Interviewer: Which surface does the binder cover? The target is a CRM domain-containing protein from the Asgard group: MSKKLKKRLEKQLAQKWHEKADVNIGKKGISAGVVGEIDRRLEEQALIKIKFLQNFLTEDFSQAIQQLVKKTNSQLVEKRGKTVILYRAKQQQERAKSF

The starting nanobody, numbered sequentially along its chain, is: EVKLVESGGGLVQPGGSLRLSCAASGSIPGFLGVGWYRQTPGKQRDLVADIIFMDEISYGDSVKGRFTISRDNTKNTVYLQMNSLKPEDTAVYYCYGLRTLSVPYWGQGTQVTVSS

Folding the sequences together gives this model.
């Protein structure tokens, strides 16, 4: 019944999982520079994939994700190991002005 | 708590137009996908139109060219413009959304009746 919308979302997420991560987070952590890059990428493509590299040190990965979501004003869509997909709707006024 | 509320249904003659609205009591930008489904008695709900990830729109085959889905993020509202209405468009129209892949939200529905 309502499965068509879910299947379209799942298809786009599957495509995103096959792509390379848009942003890597390593030893610098969730710095202002990383947050700025993620913000820019979210304005460009709304749906981005982020990989936490092996040299990213944390004892609470869930808390790190919550911090990232809060700082980027985004939403966690899916998580697989140390890789997450974030979503944030594009702002229509900014998109229109870039034409 | 997020609720989806439909409005704009009613009785219209064939060839007429109606505009449905779906307002969220919470934030619509938090939905991964939103859209419209319709149901006639004894049948499953069928896709009418949807928008996913703000960029991609899909329509059911029977409404292409006649119906247009749109959204206004500043009003937390999704619209369905229905033109060239036919008796077979008679149905209950439901707003539908996914905030996560696991948690569906449905409105209560609005009746659209196309009859002479």
């Amino acid at each position: 019944m309502s499965k068509k919308l879910k299947k379209r979302l799942e298809k786009q997420l599957a495509q995103k999982w096959h792509e390379k991560a848009d942003v890597n987070i390593g030893k610098k952590g969730i710095s202002a520079g990383v947050v700025g890059e993620i913000d820019r990428r979210l304005e460009e493509q709304a749906l981005i994939k982020i990989k936490f590299l092996q040299n990213f040190l944390t004892e609470d990965f869930s808390q790190a994700i919550q911090q990232l979501v809060k700082k980027t004003n985004s939403q966690l869509v899916e998580k697989r190991g140390k890789t997450v997909i974030l979503y944030r709707a594009k702002q229509q006024q900014e998109r229109a002005k870039s034409f | 708590e997020v609720k989806l509320v439909e409005s704009g249904g009613g009785l219209v003659q064939p060839g007429g137009s109606l505009r449905l609205s779906c307002a969220a009591s919470g934030s619509i930008p938090g939905f991964l996908g939103v859209g419209w489904y319709r149901q006639t008695p004894g049948k499953q709900r069928d896709l009418v139109a949807d928008i996913i990830f703000m960029d991609e729109i899909s329509y059911g085959d029977s409404v292409k060219g006649r119906f247009t889905i749109s959204r206004d993020n500043t009003k937390n509202t999704v619209y369905l413009q229905m033109n060239s209405l036919k008796p077979e468009d008679t149905a209950v129209y439901y707003c539908y959304g996914l905030r996560t892949l696991s948690v569906p939200y449905w409105g209560q529905g609005t009746q659209v009746t196309v009859s002479s």

Designer: It covers the target's first helix, including Leu5, Arg8, Leu9, Gln12 and Leu13, and strands bearing Leu47, Gln75, Val77 and Tyr87. All structures and binding outcomes here are computed, and none has been measured. Each variant is compared with the parent, the best design so far.

Interviewer: Take I52L/D55G in CDR2. Ile52 rests on the target's Leu5, Arg8, Leu9 and Gln12, while Asp55 grazes its Lys90 and Arg95. Is affinity gained or lost?

Designer: Neither; predicted affinity is conserved, and the parent stays. Leu52 keeps those contacts except Gln12, suggesting a similar hydrophobic side chain suffices.

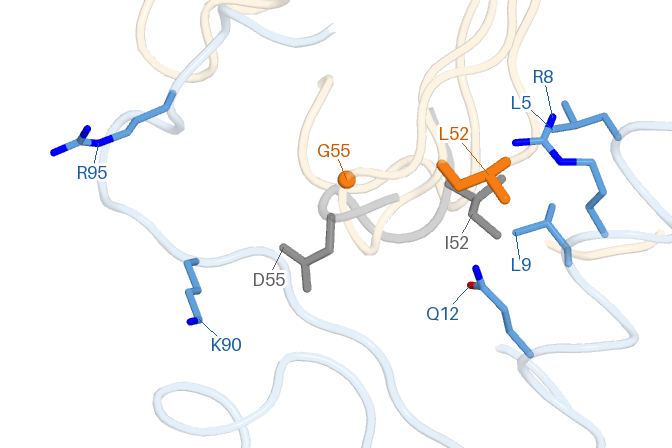
I52L/D55G near target Leu5, Arg8, Leu9 and Gln12, with old side chains gray, new ones orange and target residues blue. Dashes in these pictures mark polar contacts in a single prediction; the text follows the consensus of the predictions, so the two can differ.

Interviewer: In CDR1, Leu32 touches the target's Leu9, Val77 and Tyr87. Does L32I give better affinity?

Designer: No, about equal in the model, so it isn't kept. The pose shifts and Ile32 retains only Tyr87, but a new backbone hydrogen bond from binder Phe31 to that tyrosine may compensate.

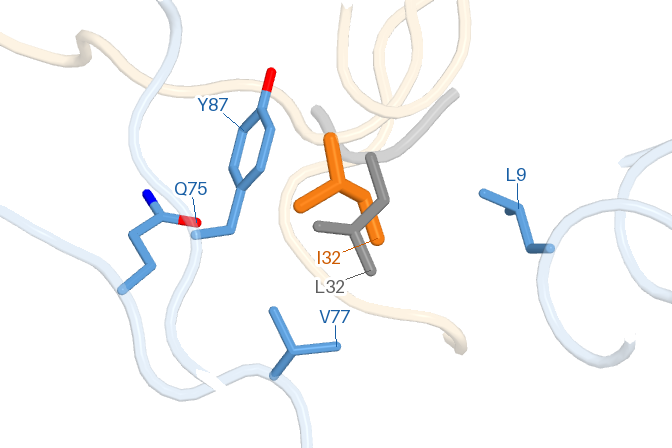
L32I near target Leu9, Val77 and Tyr87.

Interviewer: Gly30 skims the target's Gln75, and Phe53 lies against its Leu9, Gln12, Leu13, Leu47 and Tyr87. Is G30I/F53M stronger or weaker?

Designer: Predicted stronger, and it becomes the parent. Ile30's backbone hydrogen-bonds to Gln75. Met53 keeps the ring's contacts, adding target Val77 and a backbone hydrogen bond to Gln12. A flexible chain may fit this hydrophobic patch better, though either edit could be responsible.

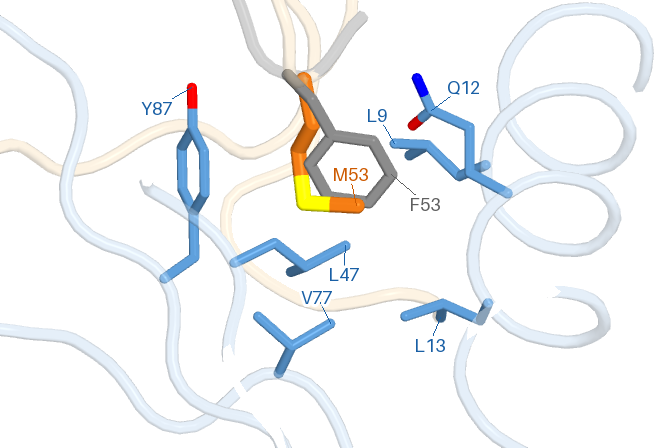
F53M among target Leu9, Gln12, Leu13, Leu47, Val77 and Tyr87.

Interviewer: Met53 occupies that patch, Val34 brushes target Leu5, and Asp55 has no steady partner. What's V34M/M53Y/D55N likely to do to binding?

Designer: Likely diminish it. Tyr53 loses the target's Leu9, Leu13 and Val77, plus the hydrogen bond. The other edits leave their own contacts unchanged, so I suspect the stiff, more polar ring.

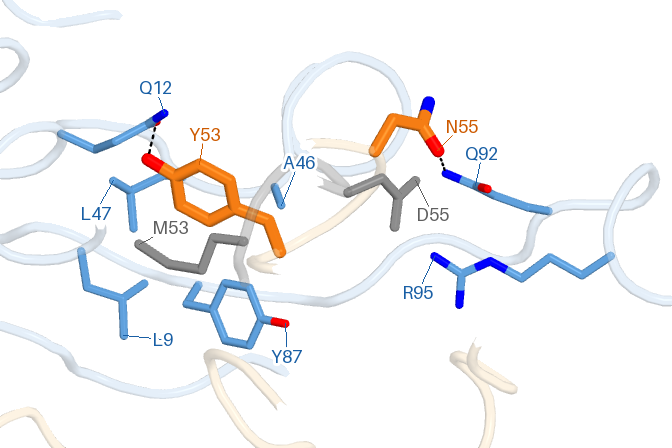
M53Y/D55N near target Leu9, Gln12, Leu47 and Tyr87.

Interviewer: Does F31S/L32R/S58G gain or lose affinity? Leu32 meets the target's Leu9, Gln75 and Val77, Ser58 grazes its Arg8, and Phe31 has no regular contact.

Designer: It's predicted to lose a great deal, with no reliable pose. Putting charge against hydrophobic residues is a plausible cause, though it isn't isolated.

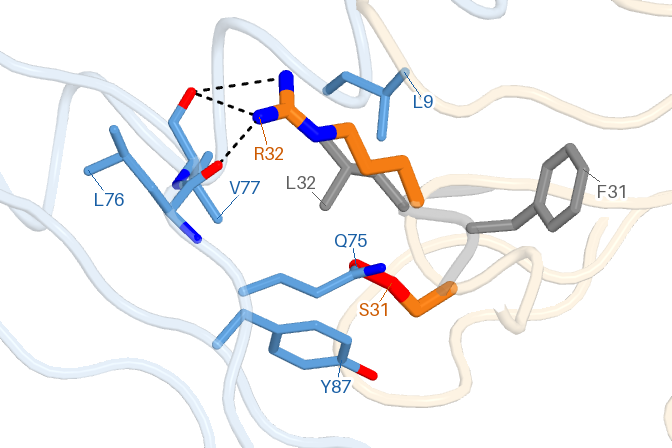
L32R/F31S near target Leu9, Gln75, Val77 and Tyr87.

Interviewer: Ile52 lies along the first helix, and Glu56 hydrogen-bonds to the target's Arg8 and Gln12. Does I52S/E56L improve affinity?

Designer: No, computed affinity is far poorer, and the binder can't be placed confidently. Serine offers little hydrophobic surface and leucine's side chain cannot hydrogen-bond, so both may hurt.

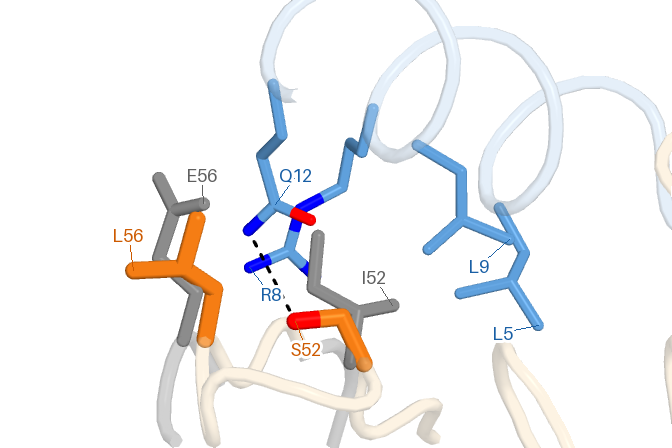
I52S/E56L near target Leu5, Arg8, Leu9 and Gln12.

Interviewer: CDR3's Leu101 touches the target's Leu9 and Leu13, Gly33 skims its Leu5 and Leu9, and Tyr59 has no steady partner. Is G33Y/Y59F/L101T stronger or weaker?

Designer: Weaker, by prediction. Tyr33 reaches target Leu5 and Phe59 target Ser98, but Thr101 leaves both leucines, and binder Asp50 and Tyr96 lose Leu5. The lost packing probably outweighs the additions.

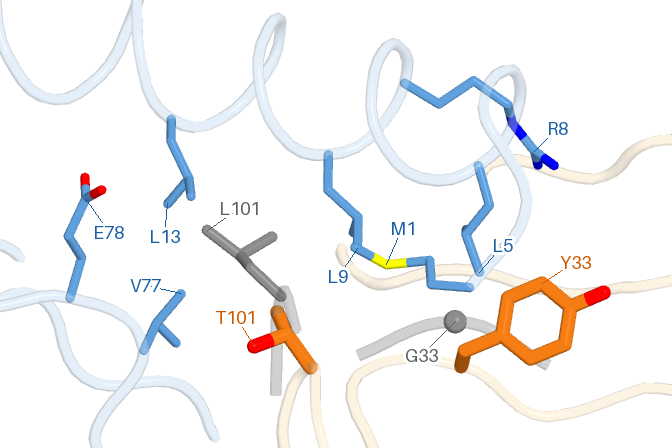
L101T/G33Y near target Leu5, Leu9 and Leu13.

Interviewer: Leu32 and Leu101 both touch target Leu9, while Asp55 stays free. What should L32Y/D55Y/L101Q do?

Designer: Likely diminish binding sharply; no dependable pose emerges. Replacing both leucines with more polar residues may spoil the hydrophobic fit.

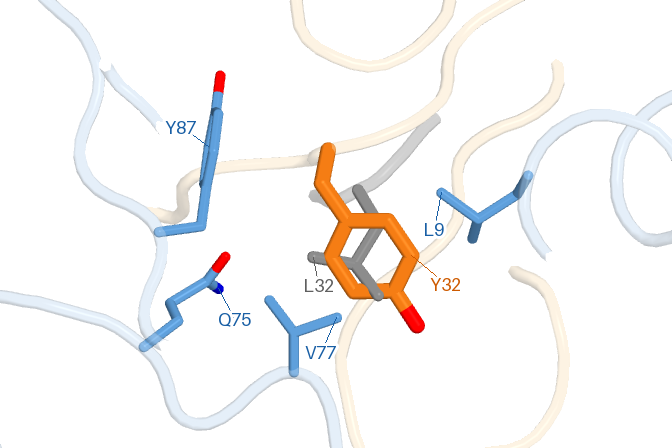
L32Y near target Leu9, Gln75, Val77 and Tyr87.

Interviewer: D55L/L101F changes the free aspartate and the leucine against target Leu9 and Leu13. Gain or loss?

Designer: A large predicted loss, with the pose uncertain. Hydrophobicity alone may not suffice at 101, where a ring could crowd the helix, but Leu55 could also be at fault.

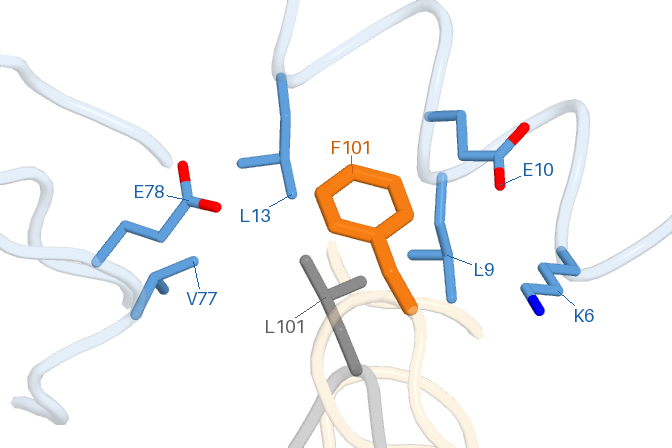
L101F near target Leu9, Leu13 and Val77.

Interviewer: Met54 leans on target Ala46. Does M54T give better affinity?

Designer: No, poorer in the model, and without a trustworthy pose. Threonine may be too short for a contact this parent relies on.

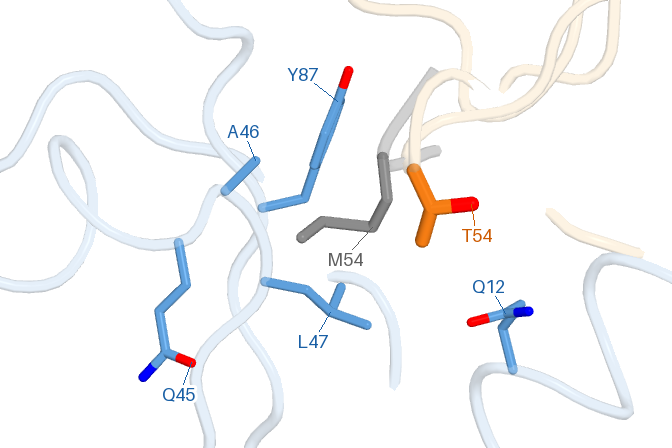
M54T near target Gln45, Ala46 and Leu47.

Interviewer: Asp50 touches the target's Leu5 and forms a salt bridge with its Arg8. Is D50E stronger or weaker?

Designer: Predicted far weaker, with no convincing placement. The charge is unchanged, so the extra methylene probably misplaces the carboxylate or crowds the helix.

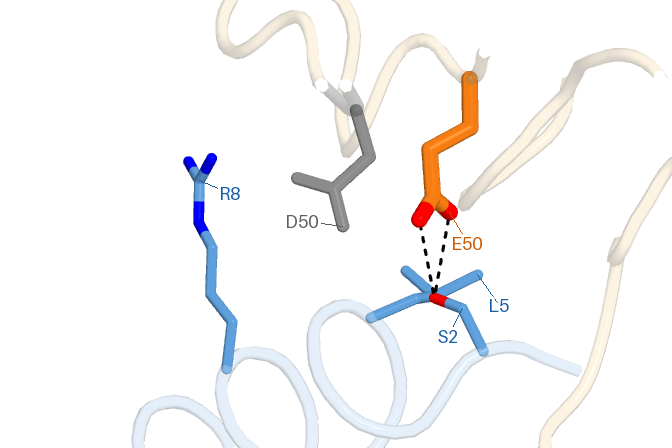
D50E near target Leu5 and Arg8.

Interviewer: Pro29, in CDR1, has no lasting target contact. What's P29R likely to do?

Designer: Likely enhance binding greatly, and it becomes the parent. Arg29 forms a salt bridge with the target's Glu43, packs against its Arg88, Ala89 and Gln91, and hydrogen-bonds to Gln91 and Ala89's backbone, partly through its own backbone. This apparently outweighs Arg88's nearby positive charge and binder Ile30's lost bond to Gln75.

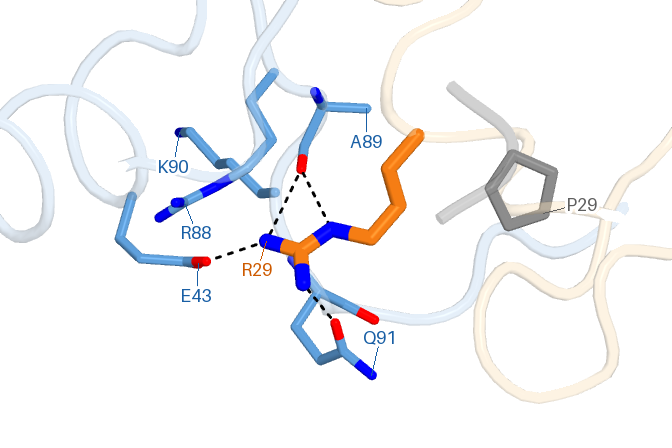
P29R near target Glu43, Arg88, Ala89 and Gln91, with the old binder laid onto the new pose.

Interviewer: Met54 now only brushes target Ala46 and its surroundings. Does M54T gain or lose affinity here?

Designer: Neither; modelled affinity is conserved, and Met54 stays. Thr54 touches the target's Leu47, and its backbone hydrogen-bonds to Gln12. Perhaps Arg29's anchoring makes this position matter less than before.

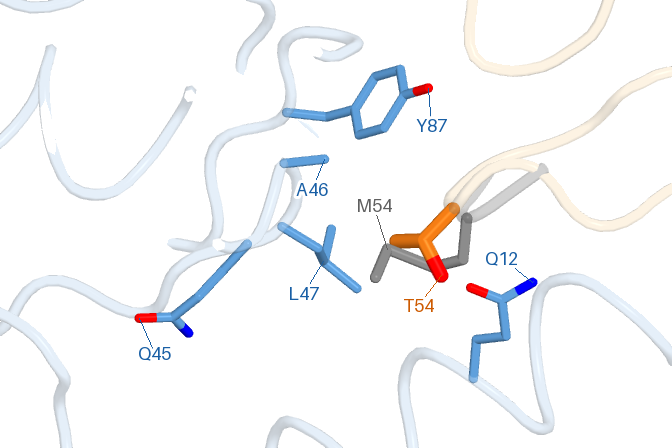
M54T near target Gln12, Ala46 and Leu47.

Interviewer: Ile51 has no steady partner, and Ser58 grazes target Arg8. Does I51A/S58D improve affinity?

Designer: No, it's predicted to be poorer. Asp58 hydrogen-bonds to the target's Ser2 and touches its Leu5, but the pose shifts. Binder Asp50 loses its salt bridge, and Met53 loses Leu13 and its bond to Gln12, which probably costs more.

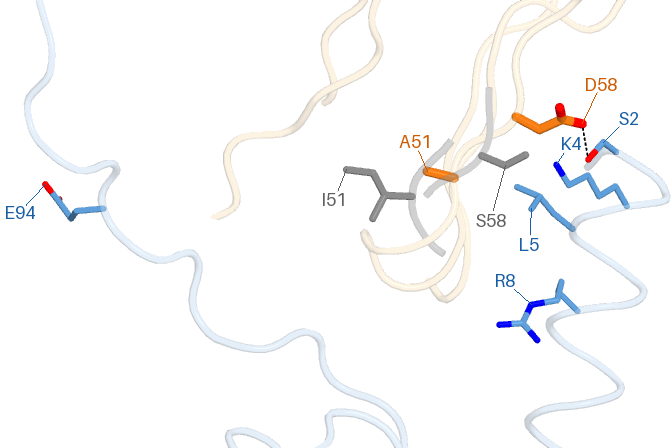
S58D/I51A near target Ser2, Leu5 and Arg8.

Interviewer: Phe31 skims target Tyr87, Gly33 has no regular contact, and Arg99 hydrogen-bonds to target Gln75. Is F31L/G33A/R99K stronger or weaker?

Designer: Predicted stronger, making it the parent. Ala33 meets the target's Leu5, Lys99 bonds to Gln75 through its backbone, and binder Leu101 adds target Glu78. Leu31 stays peripheral. Alanine may fill a small gap, but the credit can't be divided.

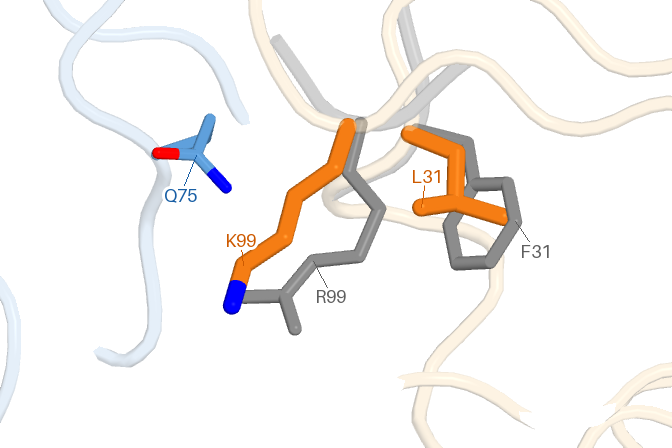
R99K/F31L with target Gln75.

Interviewer: Leu31 grazes the target's Tyr87, and Tyr96 rests on its Leu5. What should L31A/Y96D do?

Designer: Likely diminish binding severely. Asp96 trades Leu5 for hydrogen bonds to target Ser2, the pose moves, and binder Arg29 loses its salt bridge. The ring may help hold the binder's orientation, though Ala31 could contribute to the loss.

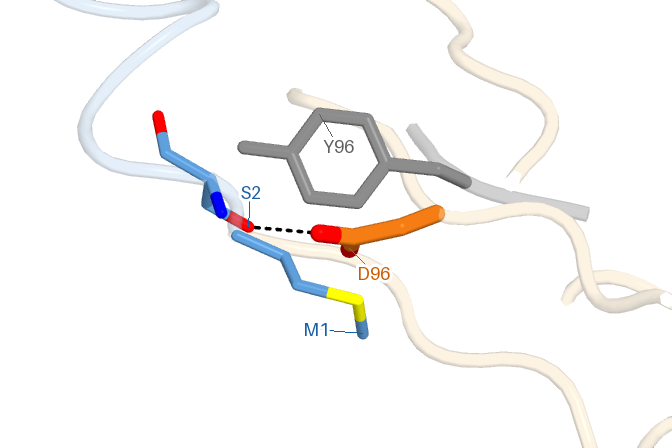
Y96D near target Met1 and Ser2, with the old binder laid onto the new pose.

Interviewer: Asp55 has no steady partner. Does D55A gain or lose affinity?

Designer: Neither; predicted affinity is conserved, and the parent stays. Ala55 also makes no lasting contact, so the aspartate seems dispensable.

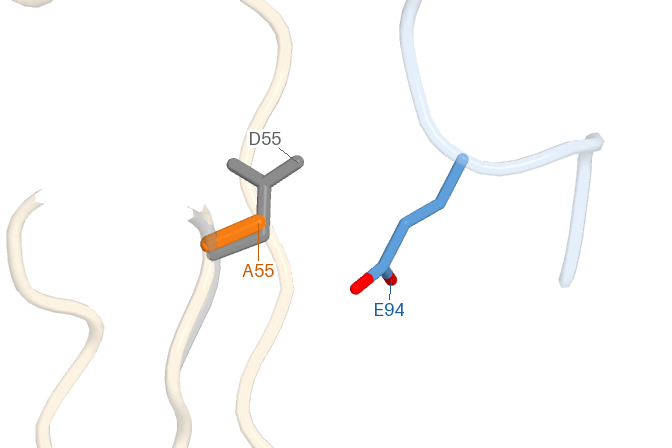
D55A with target Glu94.

Interviewer: Which design is best overall?

Designer: The one carrying P29R/G30I/F31L/G33A/F53M/R99K, predicted to bind far better than the start, with a confidently modelled interface: EVKLVESGGGLVQPGGSLRLSCAASGSIRILLAVGWYRQTPGKQRDLVADIIMMDEISYGDSVKGRFTISRDNTKNTVYLQMNSLKPEDTAVYYCYGLKTLSVPYWGQGTQVTVSS

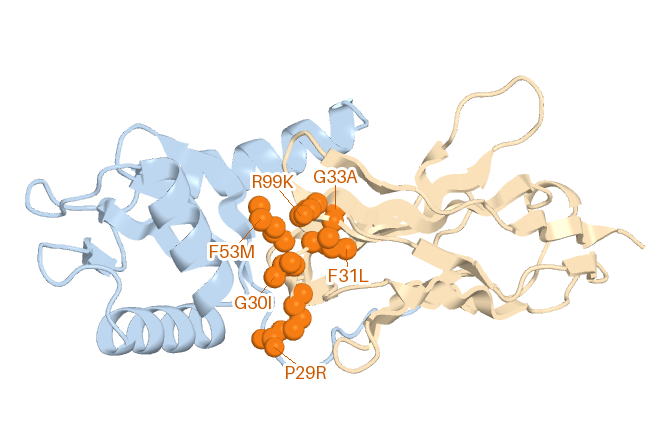
The final complex, target pale blue and binder pale orange, with side chains that differ from the start as orange spheres.

Interviewer: So what does this target want from a binder?

Designer: The predictions favor aliphatic side chains over the target's Leu9, Leu13, Leu47, Val77 and Tyr87: leucine or isoleucine at binder positions 32 and 52, methionine at 53 and leucine at 101. The binder's Ala33 and Tyr96 cover target Leu5, while its Asp50 and Glu56 pair with target Arg8. Arginine at 29, reaching the target's Glu43 and Ala89 backbone, gives the clearest single gain. Position 55 accepts a small residue.

They disfavor lengthening Asp50 and, less certainly because those edits come in groups, polar or aromatic replacements at 32 and 101, tyrosine at 53, serine at 52, and new bonds to target Ser2 at the expense of existing salt bridges.